Mutating a minibinder against a PAS domain-containing protein

The target is a PAS domain-containing protein from Thalassiosirophycidae.

Target sequence: MKLGFLREWISLVRSESNNNIDDEDGCGDENDSETAKTKSFTPQKRLCERDYIILDMLNSTPESVSFCITDPHQTDNPVIFISSGFTKLTGYQFDDIVGRNCRFLQGKETAAQDVKRISDALKSEKECSVNLLNYKKDGTQFVNEFYLTQLRTPNQELAYFIGIQAAVESEGPGQAPSNPGWVYTLGNHV

Starting binder: MEAERFYQRFAEALERAGKLGENGDDEDLRELLVEILNDPVANALFSPRDIVELIRFLIRFLR

Co-folded model of the target and the binder:
């Protein structure tokens, strides 16, 4: 990948973000010592070197990023870790969901087509991006811009899945995100 | 003014990360990416969704 692509991405973000420069101090002061037990995910399986870098990135942004990690080698691919951002987004604490498959976020109005795309990616051990209807612990619906990817061993065998979530407000399930158009353009140039 | 200086500094940090990745300097790359994602100005300016999009891009870059 070319270094010019990164510079170009930053130019696009600057061009589209400059219209909304606010003095917003949205830092939530959640000082909860009980969540300290899961501040970072420490893998019990050996990973390839680049996947440790990916994991360190995720572990470094716990409050700004909603993600979970699942273990496909256990029955029904259960959640084994959630970030603090996952709890902020969904309302679920780790103890609510430990050992459960992430389908608990789905509900009555979640489109079966979107669920099938995730299921197919899980079975084929591939990544996917899907917008799907999810439900918070309190029953509130939100559209989850969901990104599924993997962590792999040095032999390139599947070790874990990572699910990364972002709420989108103006798009329905199965639709492209409402992000600026540069997101889709940059995604083709990696 | 502050936002302009931030965007330039942030772009330069990402460009340096790209060079470290191409050179295979993985330990320095790891440390730099952690610093980028913990930049307090970035965390104030970018929404959680923007940060997720950056993370998705970086994951694809690393692979």
């Amino acid at each position: 990948m070319k270094l010019g692509f990164l510079r170009e991405w930053i130019s696009l973000v600057r061009s589209e973000s400059n219209n909304n420069i606010d003095d917003e101090d949205g830092c939530g002061d959640e000082n909860d010592s009980e969540t300290a037990k899961t501040k970072s995910f420490t893998p019990q399986k050996r990973l390839c070197e680049r996947d440790y870098i990916i994991l360190d990135m995720l572990n470094s942004t716990p409050e700004s990023v909603s993600f979970c990690i699942t273990d496909p080698h256990q029955t029904d691919n259960p959640v084994i870790f959630i970030s603090s951002g996952f709890t902020k987004l969904t309302g679920y604490q780790f103890d609510d969901i430990v050992g459960r498959n992430c389908r608990f976020l789905q509900g009555k109005e979640t489109a079966a087509q979107d669920v099938k795309r995730i299921s197919d990616a899980l079975k084929s051990e591939k990544e996917c991006s899907v917008n799907l209807l999810n439900y918070k612990k309190d029953g509130t619906q939100f559209v989850n811009e969901f990104y599924l990817t993997q962590l792999r061993t040095p032999n390139q065998e599947l070790a874990y899945f990572i699910g990364i979530q972002a709420a989108v407000e103006s798009e329905g399930p199965g639709q492209a995100p409402s992000n600026p158009g540069w997101v889709y353009t940059l995604g083709n140039h990696v | 003014m502050e936002a302009e200086r931030f965007y330039q500094r942030f772009a330069e940090a990402l460009e340096r990360a790209g060079k470290l990745g191409e050179n295979g300097d993985d330990e320095d790359l790891r440390e730099l990416l952690v610093e980028i994602l913990n930049d307090p100005v970035a965390n104030a300016l970018f929404s959680p969704r923007d940060i997720v999009e950056l993370i998705r891009f970086l994951i694809r870059f690393l692979r």

Every structure and every effect described here comes from computed predictions, and none has been measured.

1. Problem: What does E4->D/V34->K/V52->K do to the starting binder? Solution: It is predicted to boost binding, and this candidate becomes the best design so far. In the binder's last helix, K52 keeps valine's contacts with target I164 and A166 while adding a salt bridge and backbone hydrogen bond to target E145. Lysine's long, charged arm plausibly suits this mixed surface, though the mutations share the credit. D4 gives up a salt bridge to target R14, and K34 retains target S60 but loses D56.

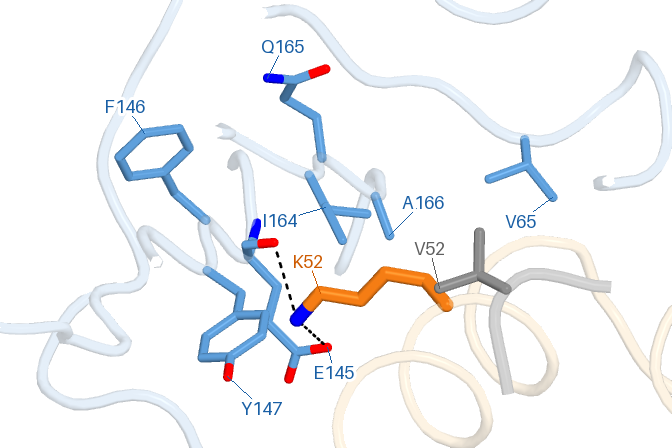
V52->K near target E145, I164 and A166, with the old side chain gray, the new one orange and target residues blue. Only one of the repeated predictions is pictured each time, with dashes for its possible hydrogen bonds; only those that persist from model to model count as bonds in the text.

2. Problem: How does L32->V/E35->T/R49->Q compare with candidate 1? Solution: Predicted binding is greatly diminished, so the mutations are dropped. Binder positions 32 and 35, in the second helix, make no lasting target contact before or after. Neutral Q49 hydrogen-bonds to the backbone of target A167 but cannot keep arginine's salt bridge to E145, a likely cost.

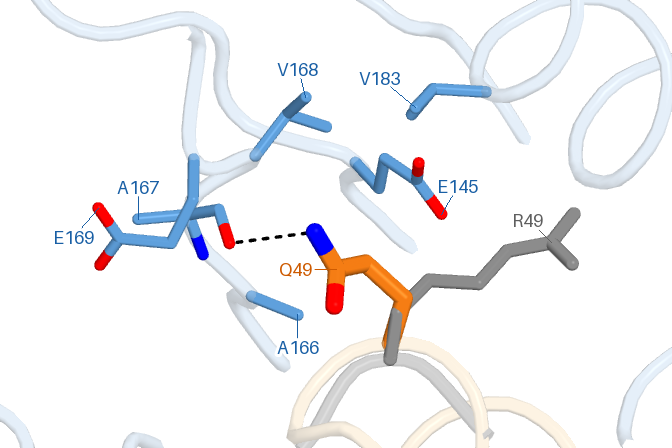
R49->Q near target E145, A167 and V168, with the old binder overlaid on the new pose.

3. Problem: What happens when candidate 1 receives D26->L/L62->I? Solution: The pair is predicted to diminish binding and is discarded. L26 removes a negative charge beside target E49, which might seem helpful. However, near the binder's C-terminus, I62 holds target R50 but loses leucine's contacts with I54 and M57. Branching close to the backbone may fit this hydrophobic patch less well.

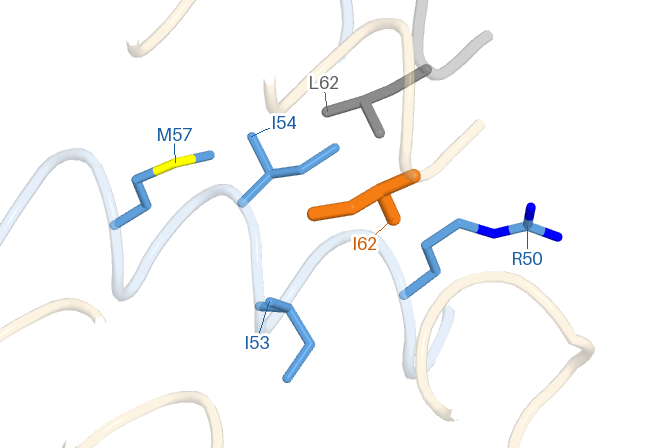
L62->I beside target R50, I53, I54 and M57.

4. Problem: How does candidate 1 respond to L33->A/E35->T/R56->K? Solution: Binding is predicted to diminish sharply, and candidate 1 stays. A33 no longer reaches target M57, and binder D26 and L29 leave target I53, suggesting a loosened second helix. T35 remains off the interface, while K56 keeps target Y147 and adds a hydrogen bond to S129.

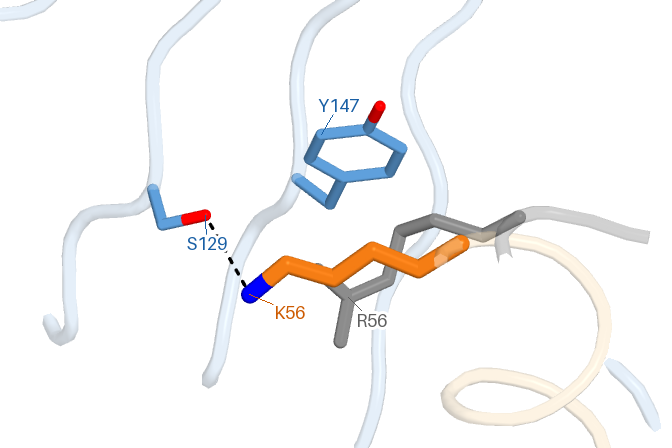
R56->K near target S129 and Y147, with the old binder overlaid on the new pose.

5. Problem: What follows from K34->Y/F46->G/K52->A in candidate 1? Solution: The set greatly diminishes predicted binding and is left behind. A52 loses the bonds to target E145 and only grazes I164 and A166, probably leaving that surface underfilled. Y34 still meets target S60. Binder loop position 46 has no stable contact in either design, though glycine could loosen the loop.

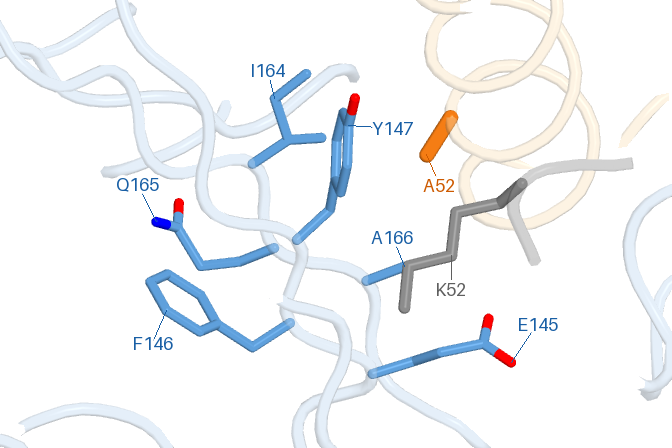
K52->A near target E145, I164 and A166.

6. Problem: What is the effect of R16->S/G21->A on candidate 1? Solution: These first-helix mutations are predicted to boost binding, making this the best design so far. G21 only brushed target R50, whereas A21 forms a backbone hydrogen bond to it, perhaps because alanine steadies the helix. Position 16 stays off the interface, but its contribution cannot be separated. As the binder resettles, its F46 gains target W9 and V13.

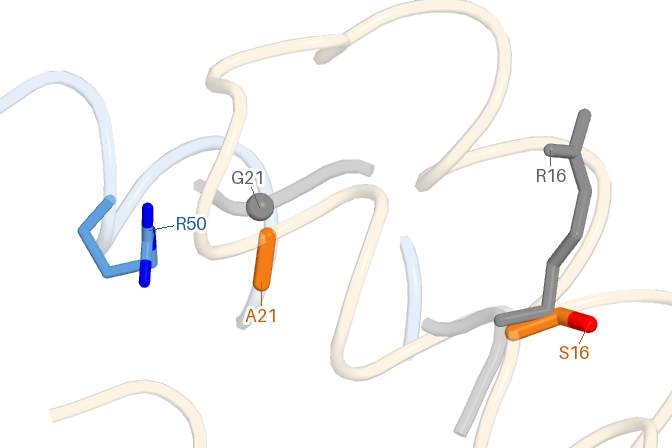
G21->A/R16->S with target R50, the old binder overlaid on the new pose.

7. Problem: How does Y7->L/L54->Y compare with candidate 6? Solution: A large loss of binding is predicted, so neither mutation is kept. In the first helix, Y7 lay against target R14 and S17, while L7 meets I10 and R14. Y54 touches target W9 just as leucine did. These modest contact changes do not explain so large an effect.

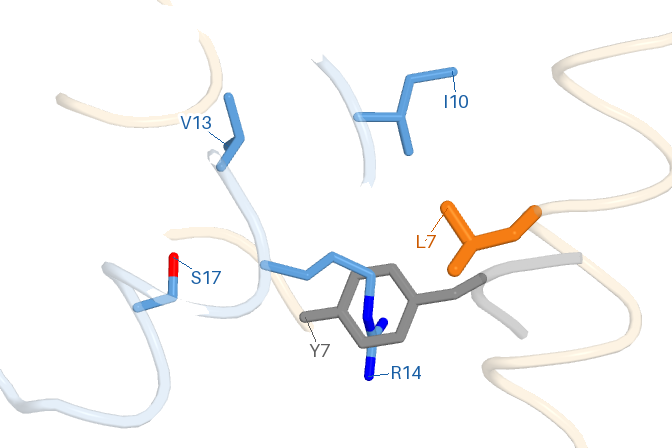
Y7->L beside target I10, R14 and S17.

8. Problem: What does A21->V/N38->Q/R49->Q do to candidate 6? Solution: It is predicted to diminish binding and is set aside. V21 loses the backbone hydrogen bond to target R50, and Q49 replaces the salt bridge to target E145 with a neutral hydrogen bond. Either could matter. Q38 preserves asparagine's bond to the backbone of target S60.

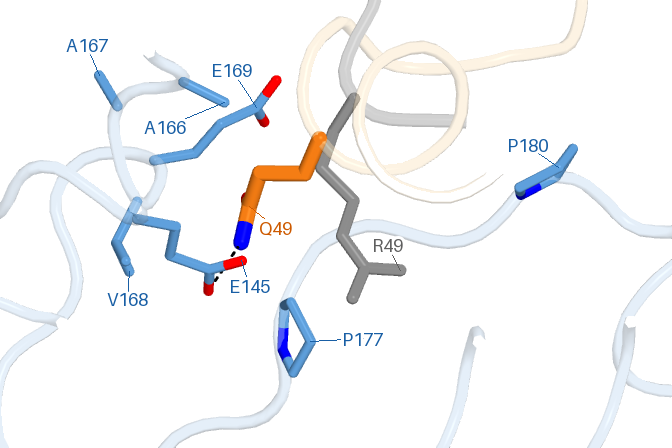
R49->Q near target E145 and A166.

9. Problem: How does candidate 6 fare with L37->I/K52->V? Solution: Predicted binding is essentially unchanged, and candidate 6 remains the best design so far. V52 gives up the bonds to target E145 but still covers I164 and A166. In the second helix, I37 keeps target M57 and adds T61. Either that contact compensates, or lysine's charge matters less than candidate 1 suggested.

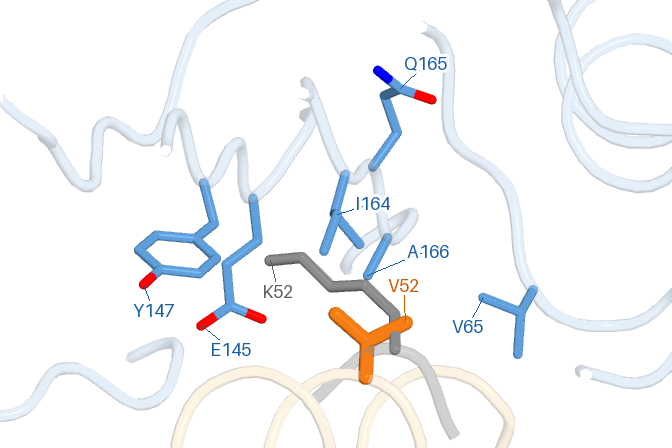
K52->V near target E145, I164 and A166.

10. Problem: What comes of L14->F/R56->I in candidate 6? Solution: The pair diminishes predicted binding and is dropped. In the first helix, the larger F14 meets target L6 and W9 instead of I10, while I56 retains target Y147. Binder A21 loses target R50 and F46 loses W9, so the ring may be displacing the binder.

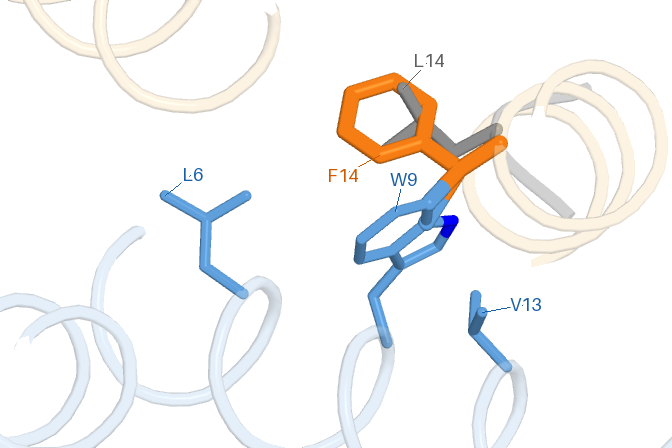
L14->F near target L6, W9 and V13, with the old binder overlaid on the new pose.

11. Problem: What if candidate 6 takes L14->R/E53->N? Solution: Binding is predicted to diminish steeply, and the mutations are discarded. N53 turns a like-charge encounter with target E145 into a hydrogen bond, which looks favorable. But binder R14 loses leucine's contact with target I10 and finds no replacement. A charge probably suits this hydrophobic spot poorly.

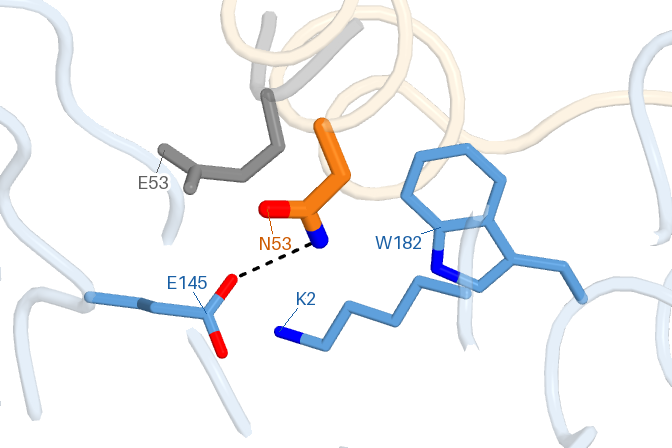
E53->N near target K2, E145 and W182, with the old binder overlaid on the new pose.

12. Problem: How does R30->V/R56->E affect candidate 6? Solution: The prediction is greatly diminished binding, so candidate 6 stands. V30 touches target I53 and M57 but forfeits the salt bridge to D56, although binder K34 now supplies one. Binder D26 and L29 leave target I53. E56 keeps target Y147, yet brings negative charge to a helix already facing target E145, which may add to the loss.

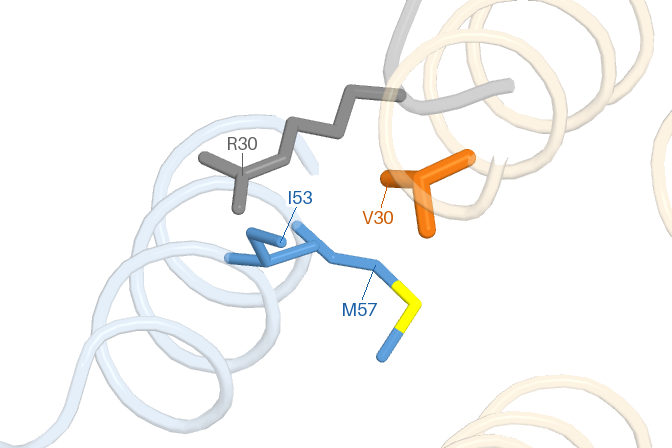
R30->V beside target I53 and M57, with the old binder overlaid on the new pose.

13. Problem: What does A21->S/F46->L change in candidate 6? Solution: It is predicted to diminish binding markedly and is not retained. S21 loses the backbone hydrogen bond to target R50, and L46 keeps target W9 but misses V13. Serine favors helices less than alanine, and leucine offers less surface than phenylalanine, so both may contribute.

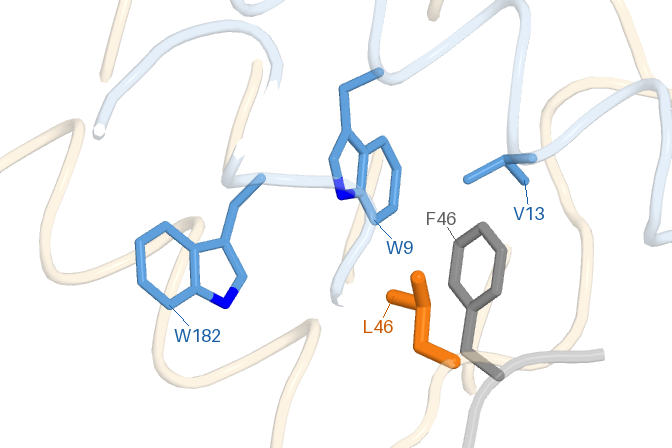
F46->L near target W9, V13 and W182.

14. Problem: Where does D26->L/R49->Q/R63->Q leave candidate 6? Solution: Predicted binding is greatly diminished, and the set is dropped. The binder's terminal R63 made a salt bridge to target D51, lay against I54, and hydrogen-bonded to T149 and the Q150 backbone. Q63 only skims the surface, and Q49 loses the bridge to target E145. These losses probably outweigh any relief from L26 removing the charge beside target E49.

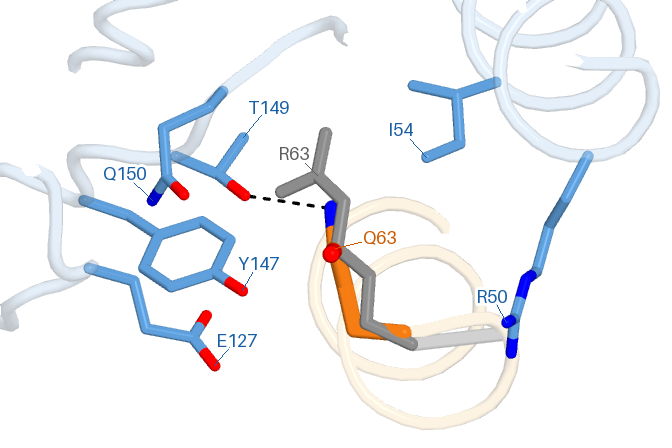
R63->Q near target R50, I54, T149 and Q150, with the old binder overlaid on the new pose.

15. Problem: How does F46->N/R49->H/K52->L compare with candidate 6? Solution: The combination is predicted to diminish binding and is left behind. Polar N46 abandons target W9 and V13. H49 hydrogen-bonds to target E145, and L52 rests against E145, Y147, I164 and A166, but neither forms a salt bridge. Since candidate 9 tolerated a hydrophobic residue at 52, positions 46 and 49 are likelier causes.

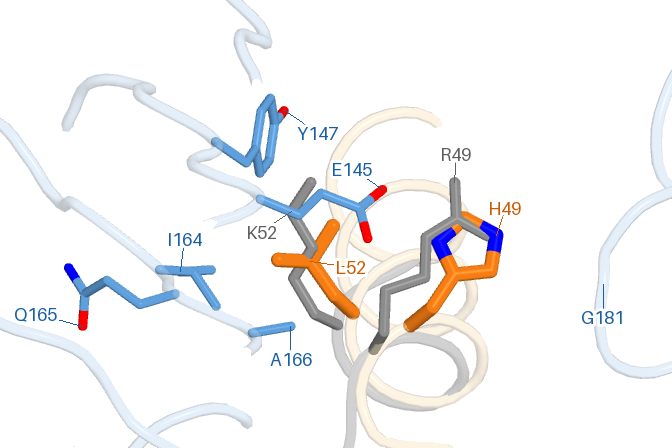
K52->L/R49->H near target E145, Y147, I164 and A166, with the old binder overlaid on the new pose.

16. Problem: What results from E22->W/P48->I in candidate 6? Solution: Binding is predicted to diminish greatly, so both are discarded. W22 only grazes target K2 from a position previously off the interface, and I48 touches target S64 as proline did. The binder repositions, with Y7 losing target R14 and A21 losing R50. Local contacts explain little, though proline may help shape the start of the last helix.

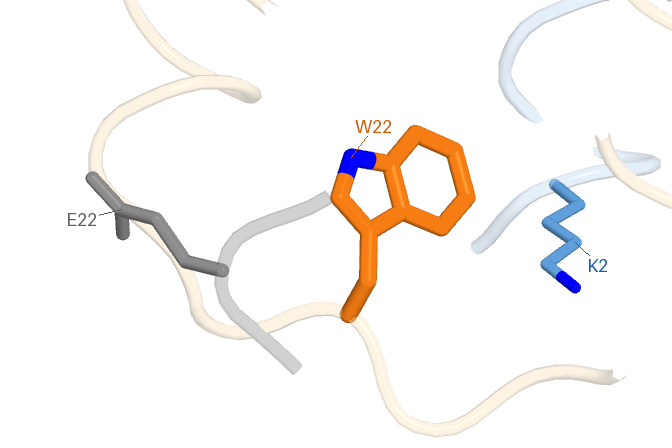
E22->W near target K2, with the old binder overlaid on the new pose.

The best design overall is candidate 6, which carries E4->D/R16->S/G21->A/V34->K/V52->K. It is predicted to bind better than the starting binder, with a confidently modelled interface.

Final binder: MEADRFYQRFAEALESAGKLAENGDDEDLRELLKEILNDPVANALFSPRDIKELIRFLIRFLR

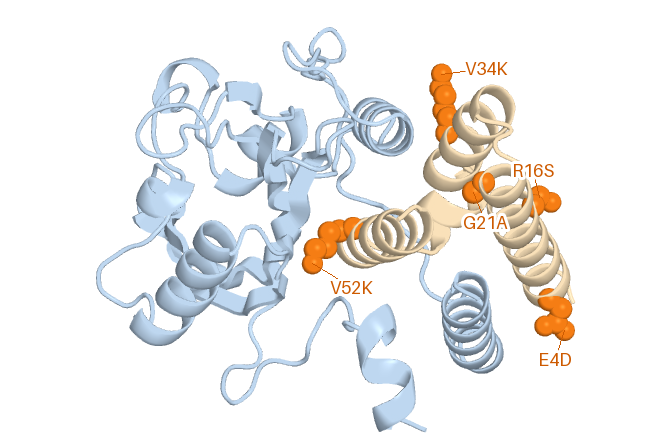
The final complex, with the target pale blue, the binder pale orange and side chains that differ from the start as orange spheres.

What does this target want from a binder? Every candidate combines mutations, so preferences at single positions are inferences. The predictions favor hydrophobic cover for target I53, I54 and M57, supplied by binder L29, L33, L37, L58, I59 and L62. They also favor binder L14 against target I10, an aromatic F46 against target W9 and V13, and Y7 along target R14 and S17.

Around these patches, they favor positive side chains facing acidic ones: binder R30 at target D56, R49 at target E145, and R63 at target D51. Binder position 52 appears to need enough bulk to cover target I164 and A166, with lysine or valine serving. Alanine at binder position 21 accompanies a backbone hydrogen bond to target R50, and arginine at 56 is worth keeping, since every candidate replacing it fares worse.

The predictions argue against shrinking the hydrophobic anchors, placing a charge at binder position 14, replacing P48, or neutralizing the salt-bridging arginines. Removing the like charge at binder D26 or E53 does not rescue candidates that give up other contacts.